# Designing a minibinder against an archaeal dUTP diphosphatase

The target is dUTP diphosphatase from Hadesarchaea archaeon.

Target sequence: MKLRYRKLDPSARIEGPRHEGDAGVDLFSSEEVVVEPGESRWVGTGIAVEIPRGYVGIVKERSGLAHRFGTGAGVVDSSYRGEVRVLVRNLGREPLRIGKGEPLAQLLLLPCAEVELEEGELSPTERGERGFGSTRSSGGPLST

Starting binder sequence: GPIEEIIDYLETYSDEEIVAELLDPDNPNVYKLSSGRILQPQFGGYLAVVRIDREGKILKYEVWRLIPGTDDYEEVASSADKAEVIEALR

The two are predicted to dock like this:
Amino acid sequence: MKLRYRKLDPSARIEGPRHEGDAGVDLFSSEEVVVEPGESRWVGTGIAVEIPRGYVGIVKERSGLAHRFGTGAGVVDSSYRGEVRVLVRNLGREPLRIGKGEPLAQLLLLPCAEVELEEGELSPTERGERGFGSTRSSGGPLST
Amino acid sequence: GPIEEIIDYLETYSDEEIVAELLDPDNPNVYKLSSGRILQPQFGGYLAVVRIDREGKILKYEVWRLIPGTDDYEEVASSADKAEVIEALR
């Protein structure tokens, strides 16, 4: 699948998956910014994308960068044509400096159902209301 | 050529007129960024770029050239001073 993109800033970077079968498109900062400890900042990529209908873009952390900063959950809808931005959260104790052209995140394209809500009774299943919690015995399968 | 057209553009329009273009929501050459706004009209294989901050202050005038056979541009001239960009193009 091809992802159409536009550089909103001629200095912007975007790179496709490094290997066939790799999930993400690499996103890079288009600005120079400092994020103070405990704060969060939207950082621009200078890139806009055209996500096909039936898909959603997810901005996720890169594993190699997760020790430097966290990212907020980012949803890029198929109708969005503005700059893709990355929410950068400084979880450390020192100011975090992000330079122009520095890697920030990955963009994943996922199939996404178009949802219409309907209130109603839910179909029964064998699991039913049982969650993971095997440590709680009250209200268990012996209540019949 | 494209260089002469860019020089004519920069000499013809005042900073105030250029900022008015950057603030026009219907201008197809203007993009809103987290850092501010960018105006980038195309002249052949070149972009004449003007950047403003979130408060509307002009930060830079730039000229970028398309790298043949790619979707990438290389910077040819850049200054906060419009006259310096014009001189660099000559």

All structures and binding effects described here are inferred by computation, and none has been measured.

## The binder's first strand and the loop after it

Round 1 applies p.Tyr31Pro + p.Asp72Leu to the starting design, our first baseline, and the variant ranks lower. In the binder's first strand, Tyr31 hydrogen-bonds to target Arg6 and rests against Arg6 and Leu8, whereas proline keeps only the Leu8 contact. In a separate binder loop, Leu72 gives up the salt bridge to target Lys7, although binder Asp71 takes it over. Proline lacks a backbone NH and generally suits strands poorly, making it the likelier culprit, but the pair does not isolate it.

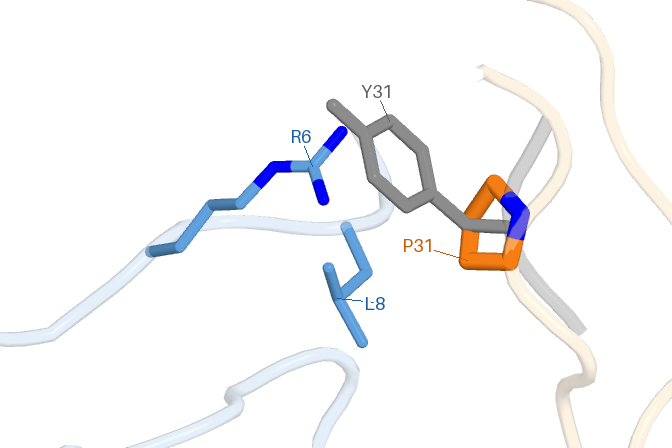
Binder mutation p.Tyr31Pro beside target Arg6 and Leu8, with the old side chain in gray, the new one in orange and target residues in blue. Throughout, dashed lines are the polar contacts of just the one model drawn; a bond that most other predictions lack is treated as absent in the text.

Round 2 makes the loop mutation p.Ser34Asn, which is expected to enhance affinity. Serine already hydrogen-bonds to target Glu31 and, through its own backbone, to Glu83. Asparagine keeps these, trades a bond to the target's Gly44 backbone for one to the Trp42 backbone, and adds a bond to Arg85. It also nestles against Glu31 and Trp42, while binder Ser35 now meets Glu31. The longer amide, able to donate and accept hydrogen bonds, seems to fill this polar site more fully. The Asn34 design becomes the baseline.

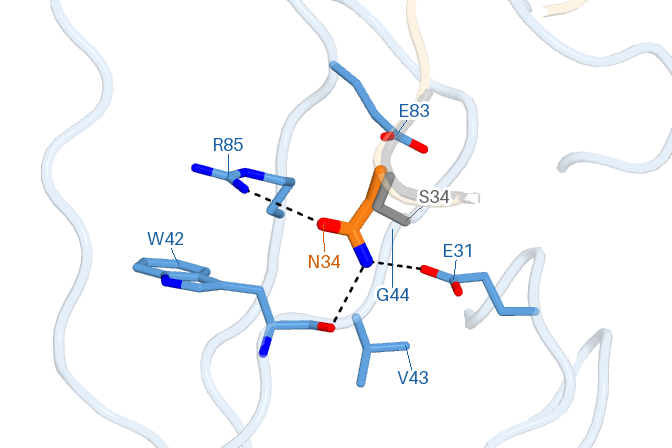
Mutation p.Ser34Asn among target Glu31, Trp42, Gly44, Glu83 and Arg85.

Round 3 changes the neighboring loop residue with p.Leu33Ser, and predicted binding is much weaker. Leu33 lies against target Leu8, Asp9 and Glu83, while serine finds no lasting partner. Binder Tyr31 also switches from target Arg6 to Glu83, and Asn34 stops resting against target Trp42. Leucine's nonpolar bulk probably both covers target surface and keeps its neighbors positioned.

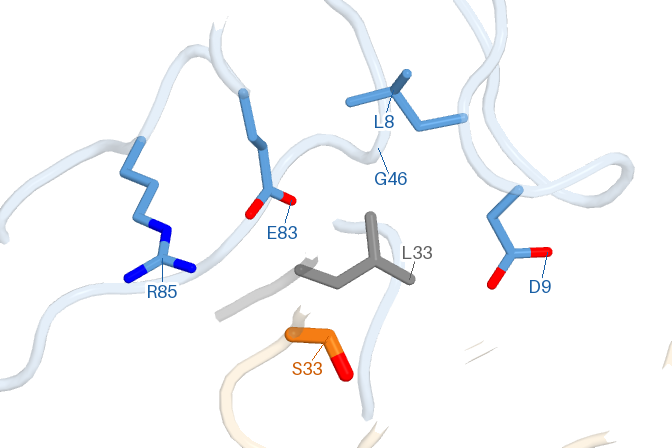
Mutation p.Leu33Ser with target Leu8, Asp9, Glu83 and Arg85.

In round 4, p.Leu33Tyr + p.Arg51Asn ranks far lower. In the baseline, Leu33 sits against target Leu8, and Arg51, on the binder's third strand, forms a salt bridge with target Asp9. The variant cannot be placed reliably on the target, so its contacts are unknown. An oversized ring at 33, the missing charge at 51, or both could be responsible.

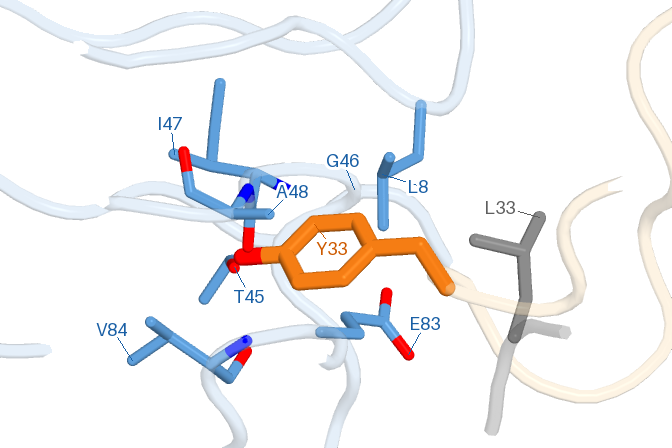
Mutation p.Leu33Tyr, overlaid on the baseline pose, near target Leu8, Gly46, Glu83 and Val84.

## The binder's stretch from residue 33 to the third strand

Round 5 combines the loop mutations p.Asn34Ser + p.Gln40Thr and is predicted to bind worse. Serine retains much of the hydrogen bonding at 34 but loses the bond to target Arg85 and the close fit against Glu31 and Trp42. Gln40 hydrogen-bonds to the backbone of target Leu8, a residue the shorter threonine only grazes. Undoing round 2 could be enough to explain the drop, so threonine's share is uncertain.

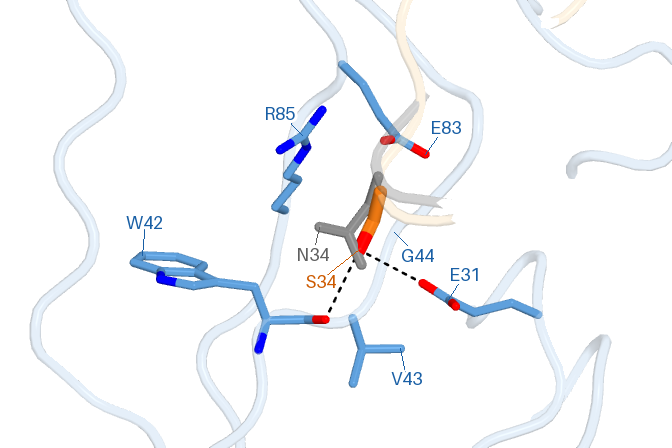
Mutation p.Asn34Ser facing target Glu31, Trp42, Glu83 and Arg85.

Round 6 tries p.Asn34His, a mutation expected to reduce affinity. Histidine still lies against target Trp42 and Arg85 and preserves the backbone-mediated bonds with Trp42 and Glu83. However, it loses contact with Glu31 and no longer hydrogen-bonds to Arg85. Polarity alone appears insufficient here, perhaps because a rigid ring cannot put its donors and acceptors where the amide does.

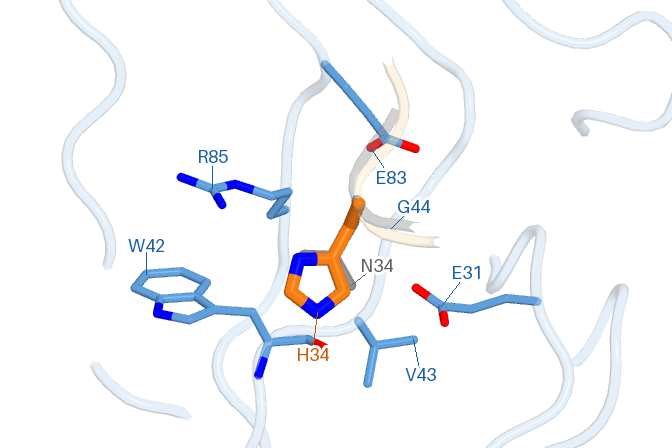
Mutation p.Asn34His surrounded by target Glu31, Trp42, Glu83 and Arg85.

With p.Ile38Arg in the binder's second strand, round 7 is predicted to bind far worse. Isoleucine leans against target Asp9. Arginine forms a salt bridge with that aspartate and a hydrogen bond to the Leu8 backbone, which looks attractive on paper. Meanwhile, binder Gln40 loses its own bond to that backbone, and Asn34 loses its bond to target Arg85. Arginine may be displacing a neighbor while paying to shed water from its charge, though the contacts do not fully explain so large a drop.

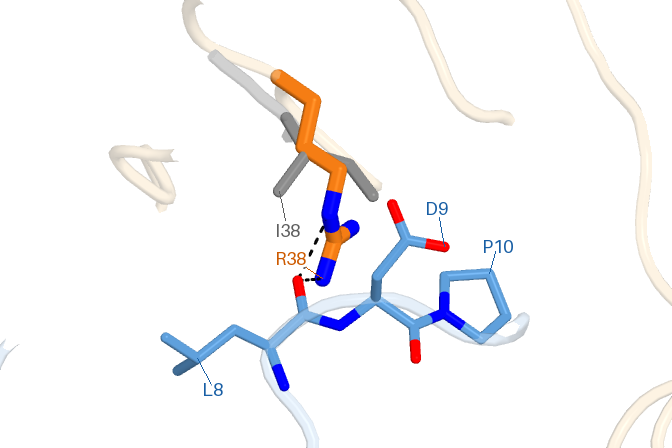
Mutation p.Ile38Arg alongside target Leu8, Asp9 and Pro10.

Round 8 introduces p.Ser35Arg + p.Gln40Leu, both in loops, and predicted binding is far weaker. The baseline has Ser35 touching target Glu31 and Gln40 bonded to the backbone of target Leu8. No trustworthy arrangement emerges for the variant. Leucine's side chain cannot make glutamine's hydrogen bond, and arginine may crowd the loop at 35, but their effects cannot be separated.

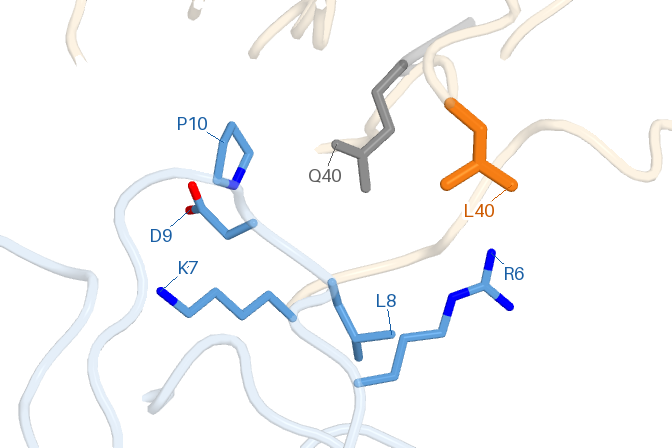
Mutation p.Gln40Leu, superimposed on the baseline pose, beside target Arg6 through Pro10.

Round 9, p.Leu33Asn + p.Leu47Gln, ranks much lower. The binder shifts on the target, leaving Asn33 against target Glu31 instead of Leu8, Asp9 and Glu83. On the third strand, Gln47 still touches target Pro10 as leucine did. Binder Tyr31 leaves target Arg6 and Asn34 loses its fit against target Trp42, just as in round 3. That resemblance suggests the loss of Leu33 matters, although Gln47 may contribute.

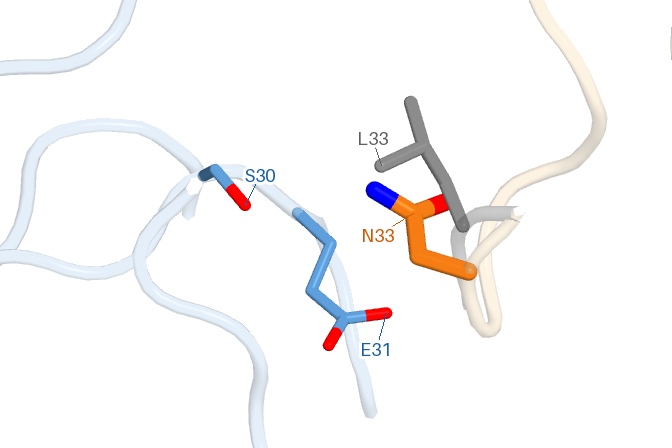
Mutation p.Leu33Asn near target Ser30 and Glu31, with the baseline binder overlaid on the variant's pose.

## Binder loops facing target Lys7 and Trp42

Round 10 makes p.Asp72Ser, and predicted binding is essentially unchanged. The binder's loop aspartate forms a salt bridge with target Lys7, whereas serine hardly reaches it. Surface salt bridges often contribute little because water solvates the separated charges well, which may be the case here. The baseline keeps Asp72.

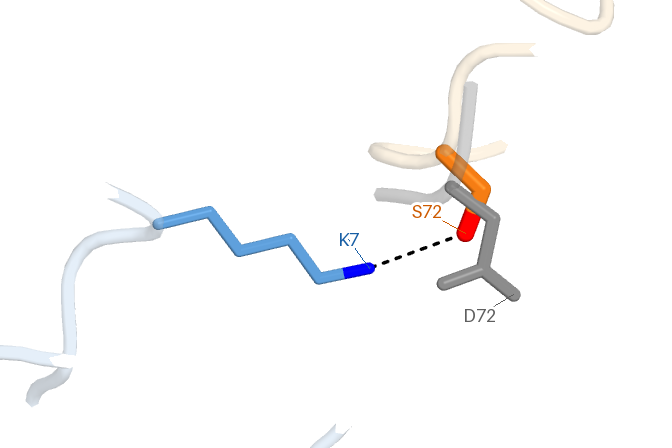
Mutation p.Asp72Ser opposite target Lys7.

Round 11 makes p.Gln40Arg, and the design is predicted to bind better. The hydrogen bond from this loop position moves from the backbone of target Leu8 to that of Lys7. Arginine also comes close to target Arg6, a pairing of positive charges that would normally count against it. Its reach may allow a better-placed backbone bond that outweighs the repulsion. Arg40 joins Asn34 in the baseline.

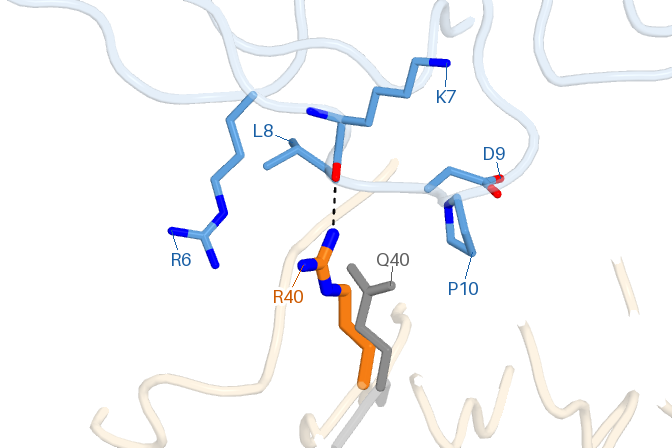
Mutation p.Gln40Arg next to target Arg6, Lys7 and Leu8.

Round 12 brings p.Asn34Tyr + p.Asp71Tyr, together expected to reduce affinity sharply. Tyr34 still rests on target Trp42 and Arg85 and keeps its backbone bond to Glu83, but asparagine's side-chain hydrogen bonds disappear. In the other loop, Asp71 touches and hydrogen-bonds to target Tyr5 and bonds through its backbone to Lys7, while Tyr71 holds no consistent contact. Binder Ile38 also comes away from target Asp9. Either bulky ring could be disrupting a compact polar fit.

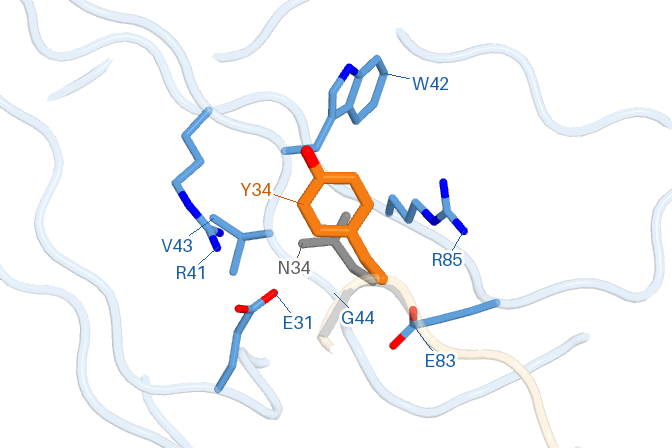
Mutation p.Asn34Tyr with target Glu31, Arg41, Trp42, Glu83 and Arg85.

## The binder's second helix and the loops at 34 and 40

In round 13, p.Ile18Phe + p.Gln42Glu ranks higher. Position 18 lies in the binder's second helix and 42 in a loop, and neither engages the target consistently before or after. The only contact change is that binder Val49 leaves target Pro10, so the contacts do not explain the gain. An effect on the binder's own packing or charge is conceivable, but neither mutation can be credited alone. Both enter the baseline.

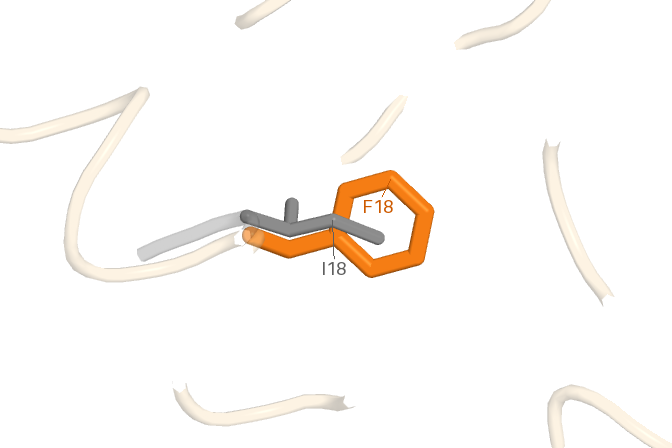
Mutation p.Ile18Phe, with no target residue near enough to be shown.

Round 14 applies p.Asn34Ser + p.Arg40Gln, and predicted binding is weaker. Serine again gives up the close fit against target Glu31 and Trp42 and the bond to Arg85, and binder Ser35 loses touch with Glu31. Glutamine returns from the backbone of target Lys7 to that of Leu8. This agrees with rounds 2 and 11 and suggests that Asn34 and Arg40, taken together, remain useful alongside Phe18 and Glu42.

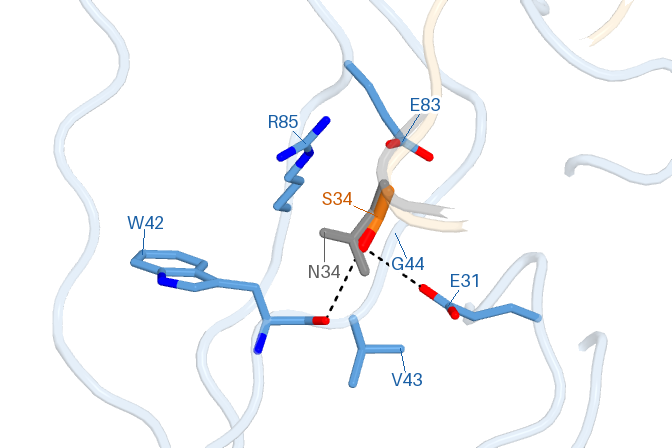
Mutation p.Asn34Ser beside target Glu31, Trp42, Gly44, Glu83 and Arg85.

## Charged binder residues around the interface

Round 15 places p.Arg51Leu on the third strand, and the variant is predicted to bind worse. Arg51 pairs with target Asp9 despite lying near the positive Lys100, while leucine makes no sustained contact. Binder Lys60 now approaches target Lys100, and Asn34 loses its bond to target Arg85. The Asp9 salt bridge therefore seems more valuable than the Lys7 bridge removed in round 10.

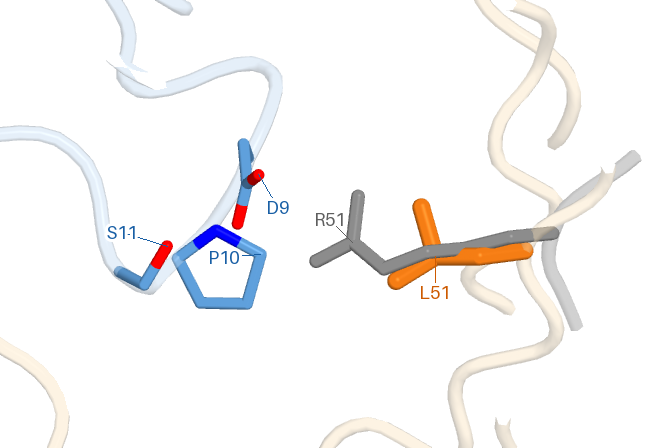
Mutation p.Arg51Leu near target Asp9, Pro10 and Ser11.

Round 16, p.Lys32Ile in the first strand, ranks about level with the baseline and is not kept. Lysine only skims target Leu8 and Glu83, and isoleucine is similarly marginal near Glu83 and Arg85. The bond from binder Asn34 to target Arg85 disappears here too, without evident cost. Asparagine's advantage thus probably comes from its overall fit more than from that particular bond.

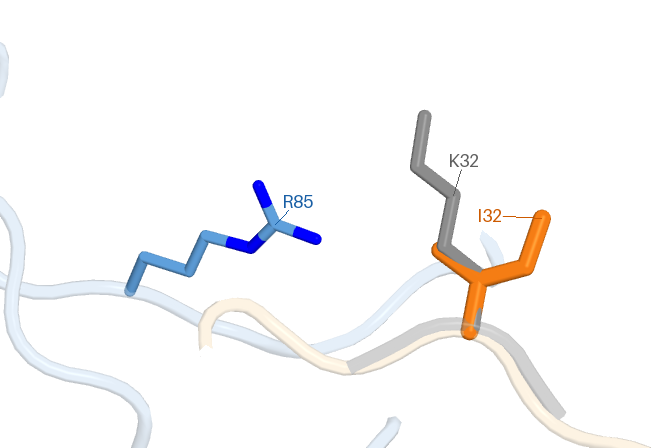
Mutation p.Lys32Ile with target Arg85.

Round 17 tests p.Asp72Val, which leaves expected affinity about the same. Valine only brushes target Lys7, and neighboring binder Asp71 picks up the salt bridge. Since serine is tolerated without that compensation, the charge at 72 appears dispensable. This also strengthens the suspicion against proline in round 1. The baseline stays as it is.

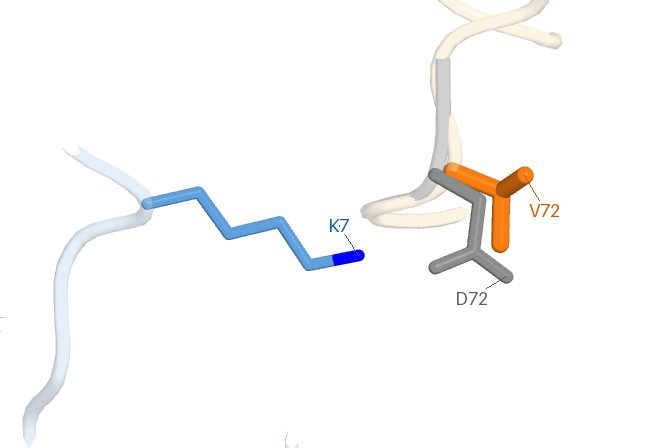
Mutation p.Asp72Val beside target Lys7.

## The interface as a whole

The best design comes from round 13 and carries p.Ile18Phe + p.Ser34Asn + p.Gln40Arg + p.Gln42Glu. It ranks far higher than the start, and its interface is predicted with confidence.

Final binder sequence: GPIEEIIDYLETYSDEEFVAELLDPDNPNVYKLNSGRILRPEFGGYLAVVRIDREGKILKYEVWRLIPGTDDYEEVASSADKAEVIEALR

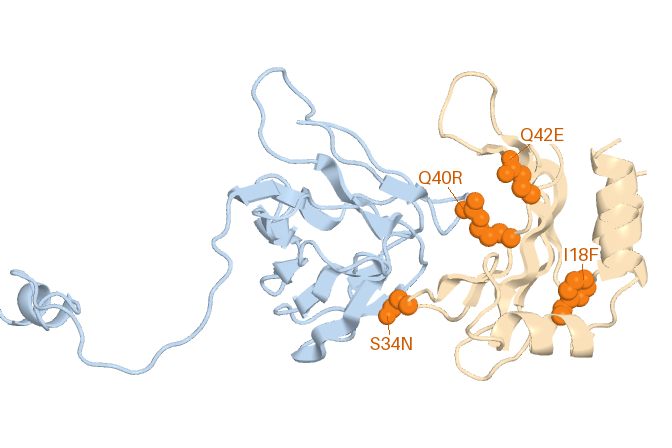
The final complex, with the target in pale blue, the binder in pale orange and side chains that differ from the start as orange spheres.

The predictions favor a binder with a medium-sized nonpolar side chain at 33 and a compact amide at 34. Leu33 covers target Leu8 and Glu83, while Asn34 fits among target Glu31, Trp42, Glu83 and Arg85. Along the target's N-terminal stretch, they favor a long hydrogen-bond donor, Arg40, at the Lys7 backbone, with nonpolar Ile38 and positive Arg51 at Asp9. The best design also keeps Tyr31 against target Arg6 and Leu8, Asp71 at target Tyr5 and Lys7, and Leu47, Trp64 and Tyr73 around target Pro10, though none of these is tested alone. Phe18 and Glu42 are favored as a pair for reasons that remain unclear.

Binder positions 32 and 72 appear to offer some freedom. The predictions argue against small polar residues at 33, serine or rings at 34, arginine at 38 and leucine in place of Arg51. Proline at 31 and tyrosine at 33 or 71 are also suspect, as are arginine at 35 and threonine or leucine at 40, although that evidence comes only from paired mutations.